Mutating a minibinder against an MmcQ/YjbR family protein

The starting design was a helical minibinder of 87 residues. Its second and third helices, with the loop between them, lay against the target, an MmcQ/YjbR family DNA-binding protein from Actinomycetota. All structures and binding outcomes described here were computed, and none was measured.

Target sequence: MVTWQRVAEIARELPEIEETTSWGRPSFAVRGKKFAGLSTRHDGAMWTRCDREERPLLVASNPDAYRLTPHFEASPAFLLIWLEHIDEDEVRERLIDAWLIQAPKRLAAQHDFD

Starting binder sequence: MKEKAKEIVELLKKLSPKELREVLLDIADENMPFIDDLEEIAKLAIEMVEEGSEEAEKKLEKLLEKIFEKGMNFEYMKRMLKEKINQ

The two are predicted to dock like this:
């Protein structure tokens, strides 16, 4: 279980973080490209950008944390994350992966995420 | 794409501001790549309905043309709007 407040603190550690909104809910971007945000539609959930080939593996690995809704399933490059069922270390990994997807390759190459 | 966008505009005019926000949020959840475009569509549609703004209507039509050119599913959006109208 992790709070949105803690998620936001973790996201702010990422390079060149930009804080913005989608539908009035907080979201994060890098160089103008959004990669994560608080879900407007699903209470207790957030979304991130996700590698579409990895999404099925993540869902299988932790179904409670990554449970897809029928409508959200149709957005395969995005991940829905249920904050009640995920821990801080795993959220950090999801945020780093989402940032890497949206960040320019040259910027991403300047940073090493353990 | 002009004809598709005009058809959607006419459907949007049949909905209240509350209904517009509700249905366009549902559409956005299924179409996450268009989440920000759909937020702007909702703002323009509400302005069109509440204020009768012809400028908002023109901007709305152009934005709809743009998202349909980018691959937003017209038949899905049309079906969702018609279902909301008939509730």
């Amino acid at each position: 279980m992790v709070t949105w407040q803690r998620v936001a603190e973790i996201a702010r550690e990422l390079p060149e973080i930009e804080e913005t909104t989608s539908w009035g809910r907080p979201s994060f971007a890098v160089r103008g490209k959004k990669f994560a945000g608080l879900s407007t539609r699903h209470d207790g959930a957030m979304w991130t950008r996700c590698d579409r080939e990895e999404r099925p593996l993540l869902v299988a690995s932790n179904p409670d944390a990554y449970r897809l809704t029928p409508h959200f399933e149709a957005s395969p490059a995005f991940l829905l994350i249920w904050l009640e069922h995920i821990d801080e270390d795993e959220v950090r990994e999801r945020l780093i992966d989402a940032w890497l997807i949206q960040a320019p390759k040259r910027l991403a190459a300047q940073h090493d995420f353990d | 794409m002009k004809e598709k966008a005009k058809e959607i505009v006419e459907l949007l005019k049949k909905l209240s501001p509350k209904e517009l926000r509700e249905v366009l949020l549902d559409i956005a959840d299924e179409n996450m790549p268009f989440i920000d475009d759909l937020e702007e569509i909702a703002k323009l549609a509400i302005e069109m309905v509440e204020e009768g703004s012809e400028e908002a209507e023109k901007k709305l039509e152009k934005l709809l043309e743009k998202i349909f050119e980018k691959g937003m599913n017209f038949e899905y959006m049309k079906r969702m709007l018609k279902e909301k109208i008939n509730q």

The binder's Arg21, Leu25, Ala28, Ile35, Glu39 and Ala42 gathered around Trp23 on a target loop. Binder Met32 rested among the target's Trp47, Phe72, Ser75 and Phe78, and binder Asp26 and Asp36 formed salt bridges with target Arg41 and Lys34, respectively. Each trial mutated the binder and was compared with the current lead, initially this design.

Trial 1 made Asp36Val in the third helix and gave a large predicted loss. The aspartate had paired with target Lys34 and hydrogen bonded to target Ser22. Valine can do neither and suits a helix poorly, which may explain why the variant could not be placed reliably on the target.

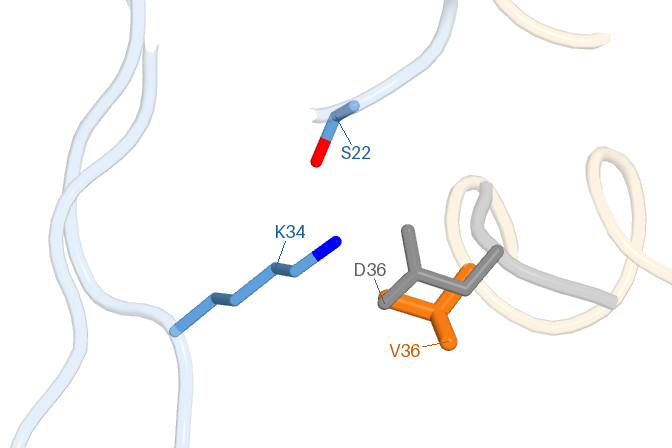
Asp36Val near target Ser22 and Lys34, with the old side chain gray, the new one orange and target residues blue. Dashes in these pictures mark polar contacts in a single prediction; the text counts only contacts that most of the models share.

Trial 2 combined Glu22Asp in the second helix with Ile35Ser in the third, and came out ahead in the prediction. Glu22 had lacked a stable partner, whereas the shorter Asp22 formed a salt bridge with target Arg41. Ile35 had leaned on target Ser22 and Trp23, and serine offered Trp23 a side-chain hydrogen bond instead. Binder Arg21 also gained a bond to the Trp23 backbone, while binder Asp36 lost its bond to Ser22. Either mutation could have supplied the benefit, and both entered the current lead.

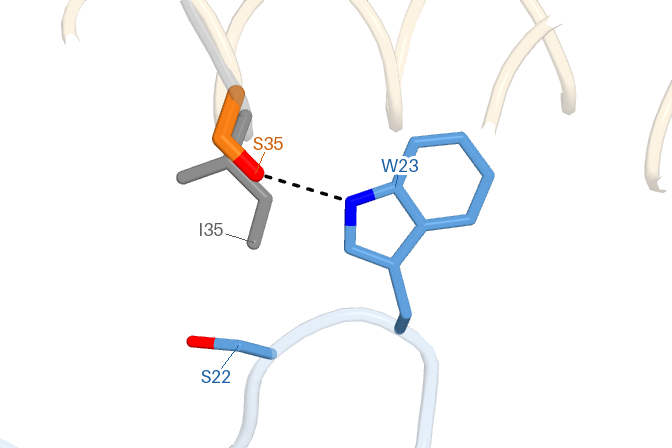
Ile35Ser beside target Ser22 and Trp23.

Trial 3 paired Asp26Arg with Leu38Tyr and was far inferior by the score. Asp26 had paired with target Arg41 and touched target His71, while Leu38 only grazed target Trp23. No dependable binding arrangement emerged. Placing a positive charge beside Arg41 was a plausible cause, although the bulkier tyrosine could also have contributed.

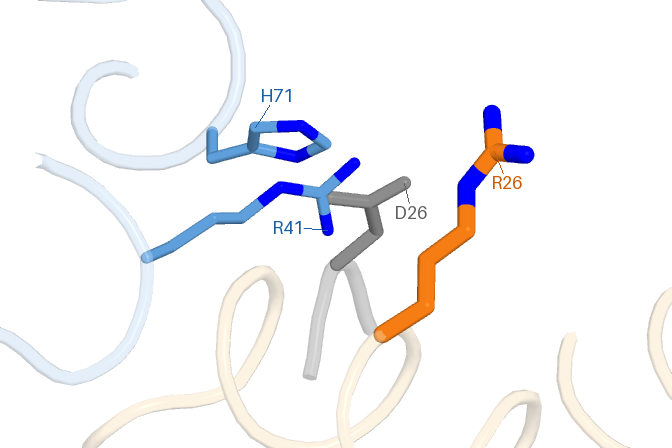
Asp26Arg beside target Arg41 and His71.

Trial 4, Glu39Asn in the third helix, was predicted to bind much worse. The glutamate had lain against target Trp23 and hydrogen bonded to its backbone. Asparagine is polar too, but shorter and uncharged, so it may have been unable to reproduce that bond. The variant's position on the target was uncertain.

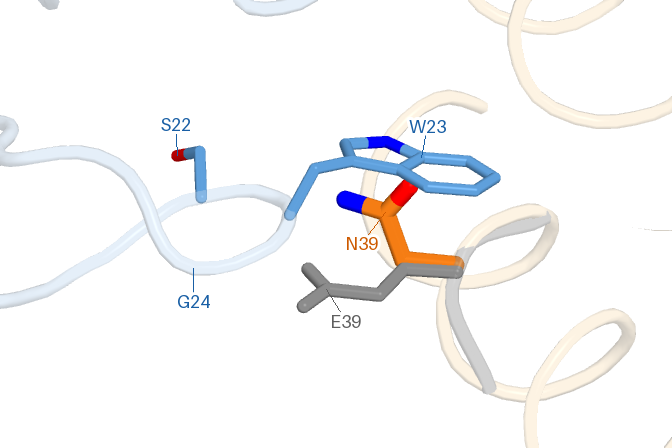
Glu39Asn laid onto the earlier design's pose, near target Ser22, Trp23 and Gly24.

Trial 5 introduced Pro33Glu in the connecting loop, and the predicted effect was positive. Proline had rested on target Phe78, whereas glutamate reached target Arg49 and formed a salt bridge. Pairing with this positive charge probably outweighed the loss of a few contacts elsewhere, at target His71 and Phe72. Glu33 joined the current lead.

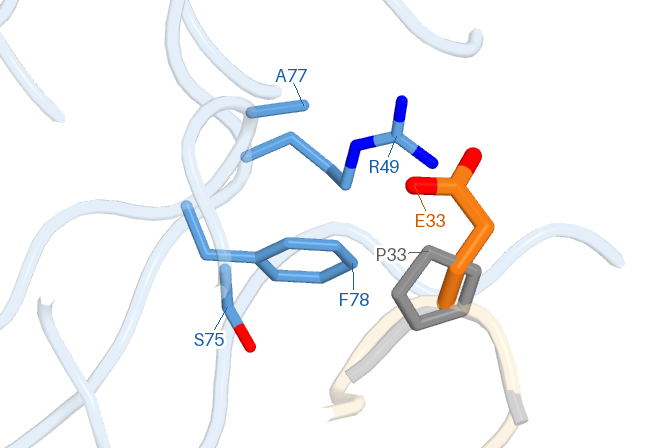
Pro33Glu with target Arg49, Ser75, Ala77 and Phe78.

Trial 6 tested Leu25Tyr in the second helix and came out far behind in the prediction. Leucine had fitted against target Trp23, Thr40 and Arg41. Tyrosine kept those neighbors and added a hydrogen bond to the Arg41 backbone, but binder Asp22 lost its backbone bond with Arg41, and binder Asp29 lost its hold on target His42 while pairing with Arg41. The larger ring apparently rearranged the surrounding polar contacts, so an added hydrogen bond did not mean a better interface.

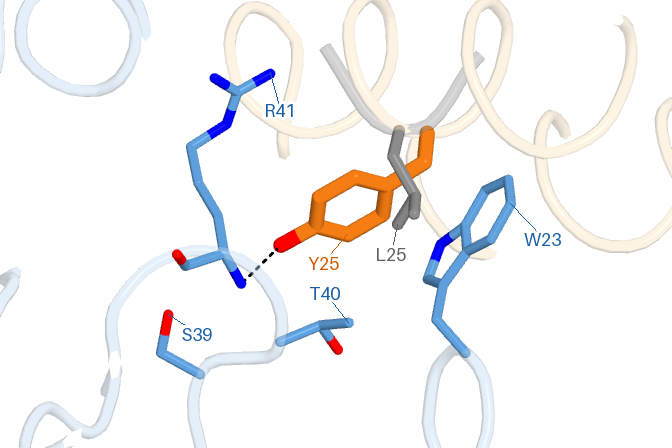
Leu25Tyr among target Trp23, Ser39, Thr40 and Arg41.

In trial 7, Glu39Arg brought a large predicted loss. Glutamate had touched target Ser22 and Trp23 and bonded to the Trp23 backbone, but the arginine variant had no well-defined placement. Arginine is long, yet its side chain donates hydrogen bonds where glutamate accepts them, suggesting that length alone was insufficient.

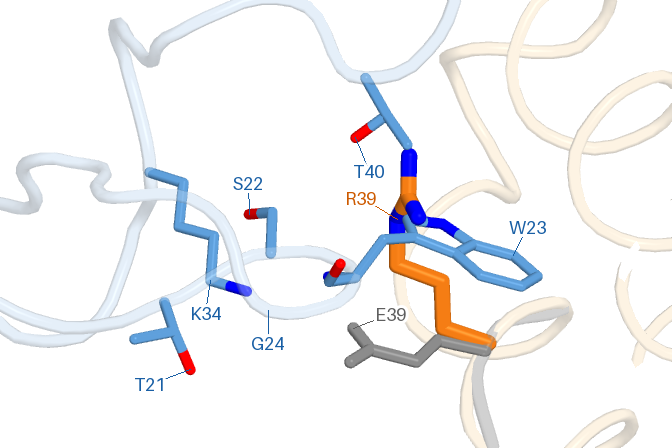
Glu39Arg laid onto the earlier design's pose, near target Thr21, Ser22, Trp23, Gly24, Lys34 and Thr40.

Trial 8 made Leu25Phe and Glu30Val, both in the second helix, and was predicted to bind much worse. Phenylalanine kept leucine's contacts with target Trp23 and Thr40 but not Arg41. Glu30 had hydrogen bonded to target His71 and Ser75 and touched Ala74, whereas valine merely touched His71. The same Asp22 and Asp29 hydrogen bonds disappeared from the binder as with Tyr25, hinting at a shared problem with aromatic rings, though the two mutations could not be separated.

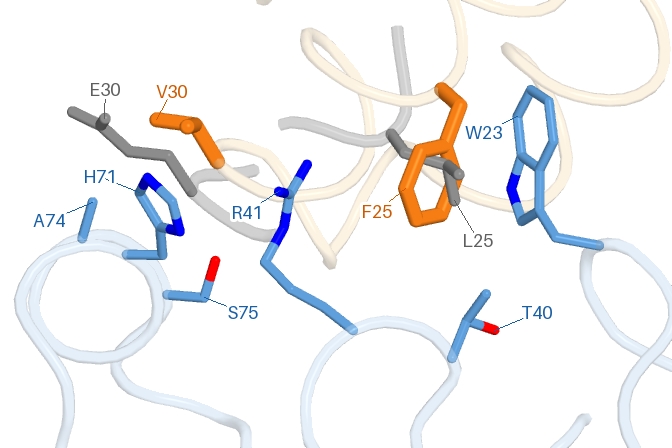
Leu25Phe and Glu30Val with target Trp23, Thr40, Arg41, His71, Ala74 and Ser75.

For trial 9, Glu39Val, the predicted effect was strongly negative. Valine is short and nonpolar, with no side-chain atom able to take over glutamate's bond to the target's Trp23 backbone. That could explain why the model found no convincing way to seat the binder.

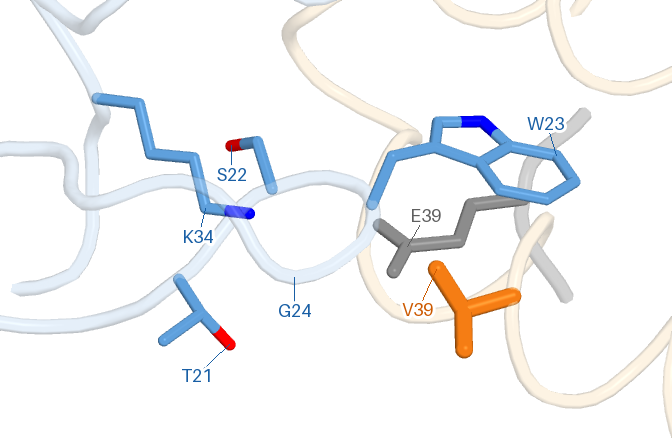
Glu39Val near target Thr21, Ser22, Trp23, Gly24 and Lys34.

Trial 10 combined Leu24Ile with Leu25Tyr and was far inferior by the score. Position 24 only brushed target Trp23 before and after. Tyrosine added hydrogen bonds to target Thr40 and Arg41 that leucine could not make, but binder Arg21, Asp22 and Asp29 lost theirs to target Trp23, Arg41 and His42, respectively. The neighboring isoleucine did not appear to make room for the ring.

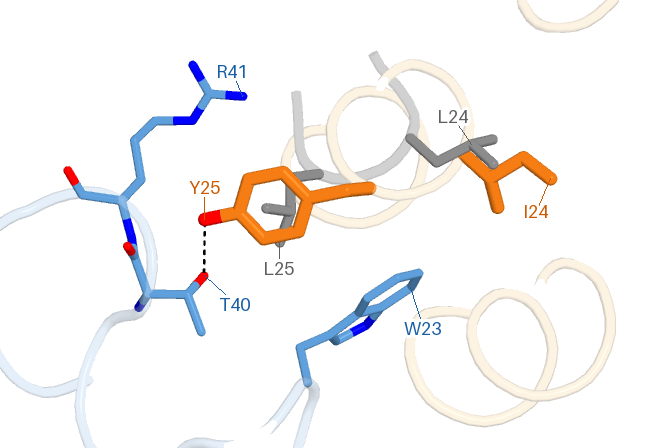
Leu25Tyr and Leu24Ile beside target Trp23, Thr40 and Arg41.

Trial 11, Leu38Phe with Glu39Thr, fell far behind in the prediction. Leu38 had been peripheral to target Trp23, while Glu39 had bonded to its backbone, and the variant's binding position was unresolved. Threonine's short reach fitted the earlier pattern at position 39, but the phenylalanine may have shared responsibility.

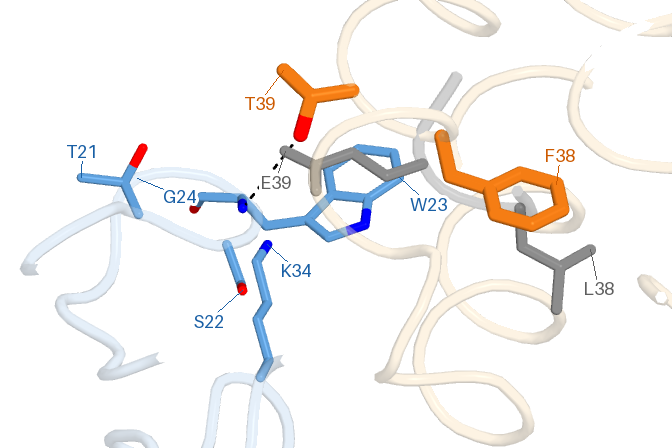
Glu39Thr and Leu38Phe near target Thr21, Ser22, Trp23, Gly24 and Lys34.

Trial 12 joined Asp22Ile to the loop mutation Met32Trp, for a large predicted loss. Isoleucine gave up the salt bridge and backbone bond to target Arg41. Tryptophan kept methionine's contacts with target Trp47, Phe72 and Phe78 and also reached Trp23, but binder Leu25 lost touch with target Thr40 and Arg41, and binder Asp29 lost its bond to target His42. The missing charge, the added bulk or both could have been responsible.

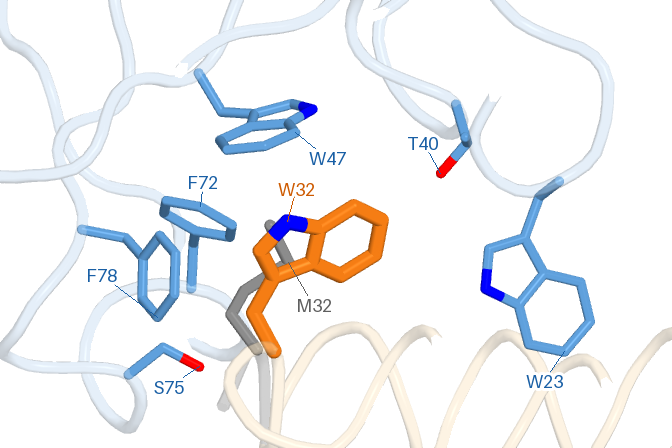
Met32Trp among target Trp23, Thr40, Trp47, Phe72, Ser75 and Phe78.

Trial 13 made Asp29Ala in the second helix and was predicted to bind worse. Aspartate had touched target Arg41 and hydrogen bonded to target His42 and, through a backbone bond, Ser75. Alanine retained only the Arg41 contact, and the salt bridge from binder Glu33 to target Arg49 also disappeared. The aspartate therefore seemed to help position the adjoining loop.

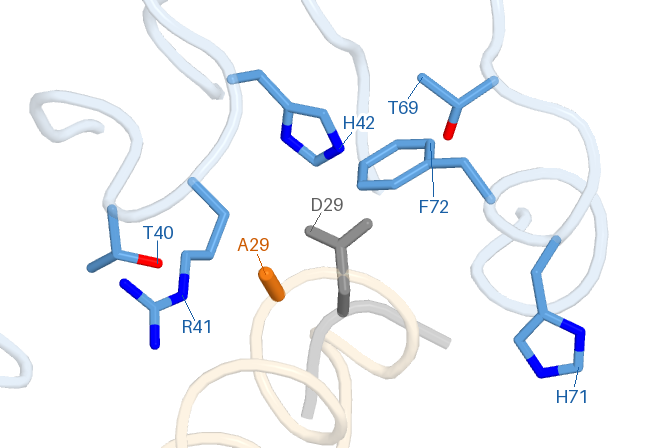
Asp29Ala with target Thr40, Arg41, His42, Thr69, His71 and Phe72.

Trial 14, Glu39Trp, was greatly inferior by the score. Tryptophan still lay against target Trp23 but lost glutamate's backbone-directed hydrogen bond and its contact with target Ser22. Binder contacts around target Arg41 and His42 shifted too. A broad aromatic surface apparently could not replace a well-placed hydrogen bond acceptor.

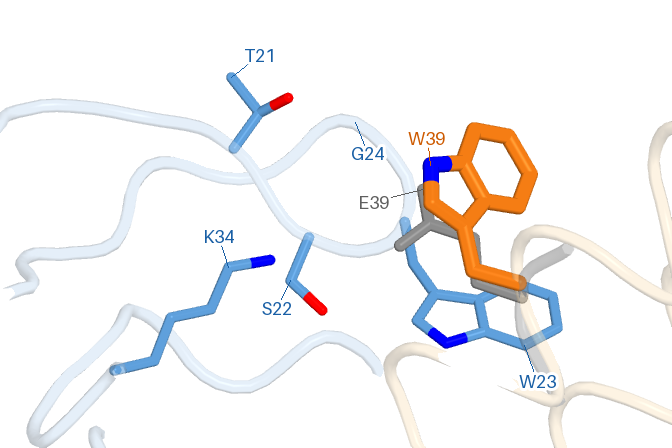
Glu39Trp near target Thr21, Ser22, Trp23, Gly24 and Lys34.

Trial 15 introduced Glu30Ser and yielded a predicted gain. Glutamate had lain against target His71 and Ala74 and bonded to His71. Serine bonded to the His71 backbone instead and preserved the backbone bond with target Ser75. Binder Asp26 and Met80 now touched His71, suggesting that the smaller residue allowed a closer fit, although binder Arg21 lost its bond to target Trp23. Ser30 was carried into the current lead.

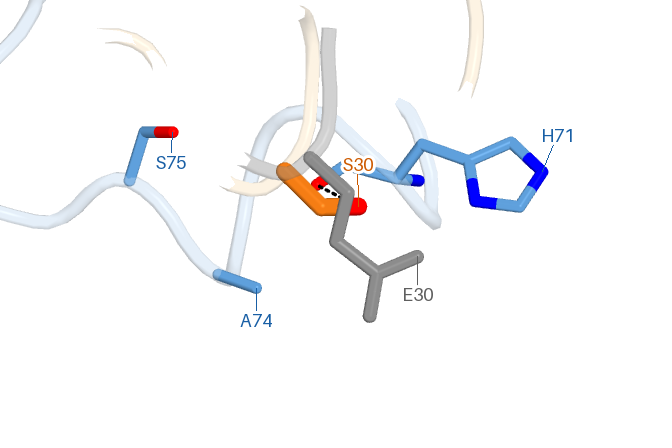
Glu30Ser beside target His71, Ala74 and Ser75.

Trial 16 paired Arg21Lys with Ser30Arg and came out behind in the prediction. Position 21 made only glancing contact with target Trp23 in either form. Arg30 spread across target His71 and Ala74 but lacked serine's bond to the His71 backbone, and binder Met80 lost contact with that histidine. This was consistent with a preference for a small polar residue at position 30, though a lysine effect could not be excluded.

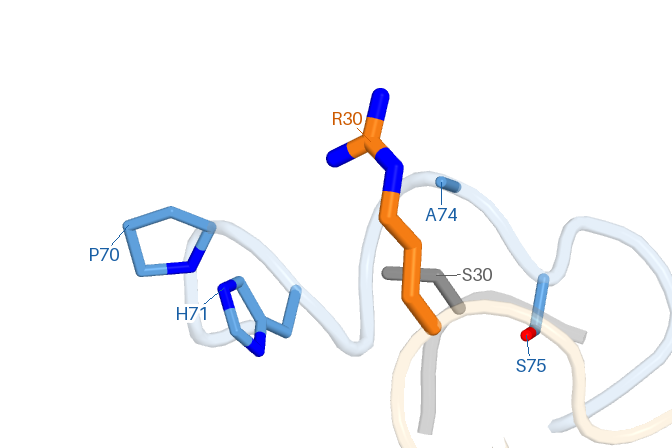
Ser30Arg with target Pro70, His71, Ala74 and Ser75.

Trial 17 made Leu24Ala and Leu25Ala, and the predicted effect was strongly negative. Ala24 made firmer contact with target Trp23 than leucine had, but Ala25 lost Trp23 and Thr40 and kept only target Arg41. Binder Asp22 also lost its backbone bond with Arg41. Alanine probably left the space at position 25 underfilled, though removing both leucines might also have loosened the binder itself.

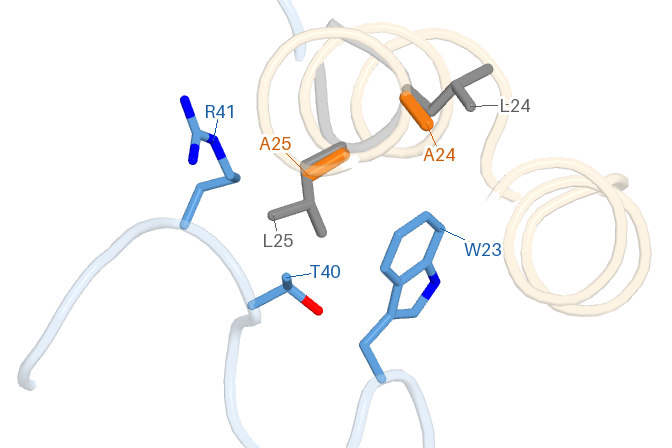
Leu25Ala and Leu24Ala beside target Trp23, Thr40 and Arg41.

The best design overall came from trial 15 and carried Glu22Asp, Glu30Ser, Pro33Glu and Ile35Ser. It was predicted to bind far better than the starting design, with a confidently modelled interface.

Final binder sequence: MKEKAKEIVELLKKLSPKELRDVLLDIADSNMEFSDDLEEIAKLAIEMVEEGSEEAEKKLEKLLEKIFEKGMNFEYMKRMLKEKINQ

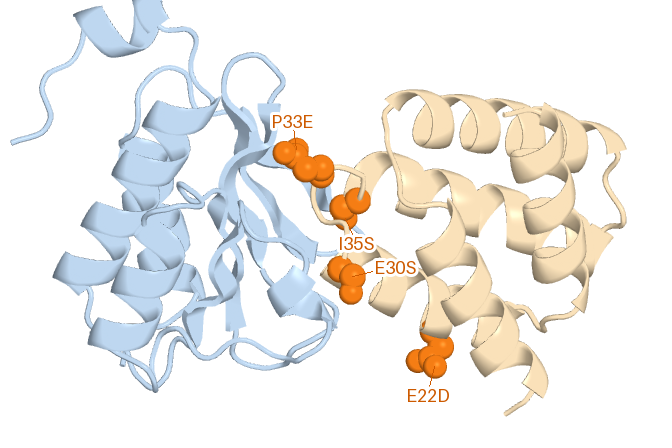
The final complex, with the target pale blue, the binder pale orange and side chains that differ from the start shown as orange spheres.

The predictions favored a binder that enclosed target Trp23 with moderately sized nonpolar residues and well-placed polar groups. Binder position 25 suited leucine, and position 39 suited glutamate, which reached the Trp23 backbone. Serine at 35 also bonded to Trp23, and methionine at 32 fitted the target's aromatic patch of Trp47, Phe72 and Phe78, though neither position was tested alone.

Around this center, the predictions favored acidic binder residues facing basic or polar target residues: Asp22 and Asp26 at Arg41, Asp29 at His42, Glu33 at Arg49 and Asp36 at Lys34. The evidence for Asp29, Glu33 and Asp36 came from single mutations and was the most direct. Binder position 30 did best with a small serine bonded to the target's His71 backbone. The changes to avoid, on these predictions, were replacing Glu39, removing or reversing the acidic charges, and putting an aromatic ring, or probably a residue as small as alanine, at position 25.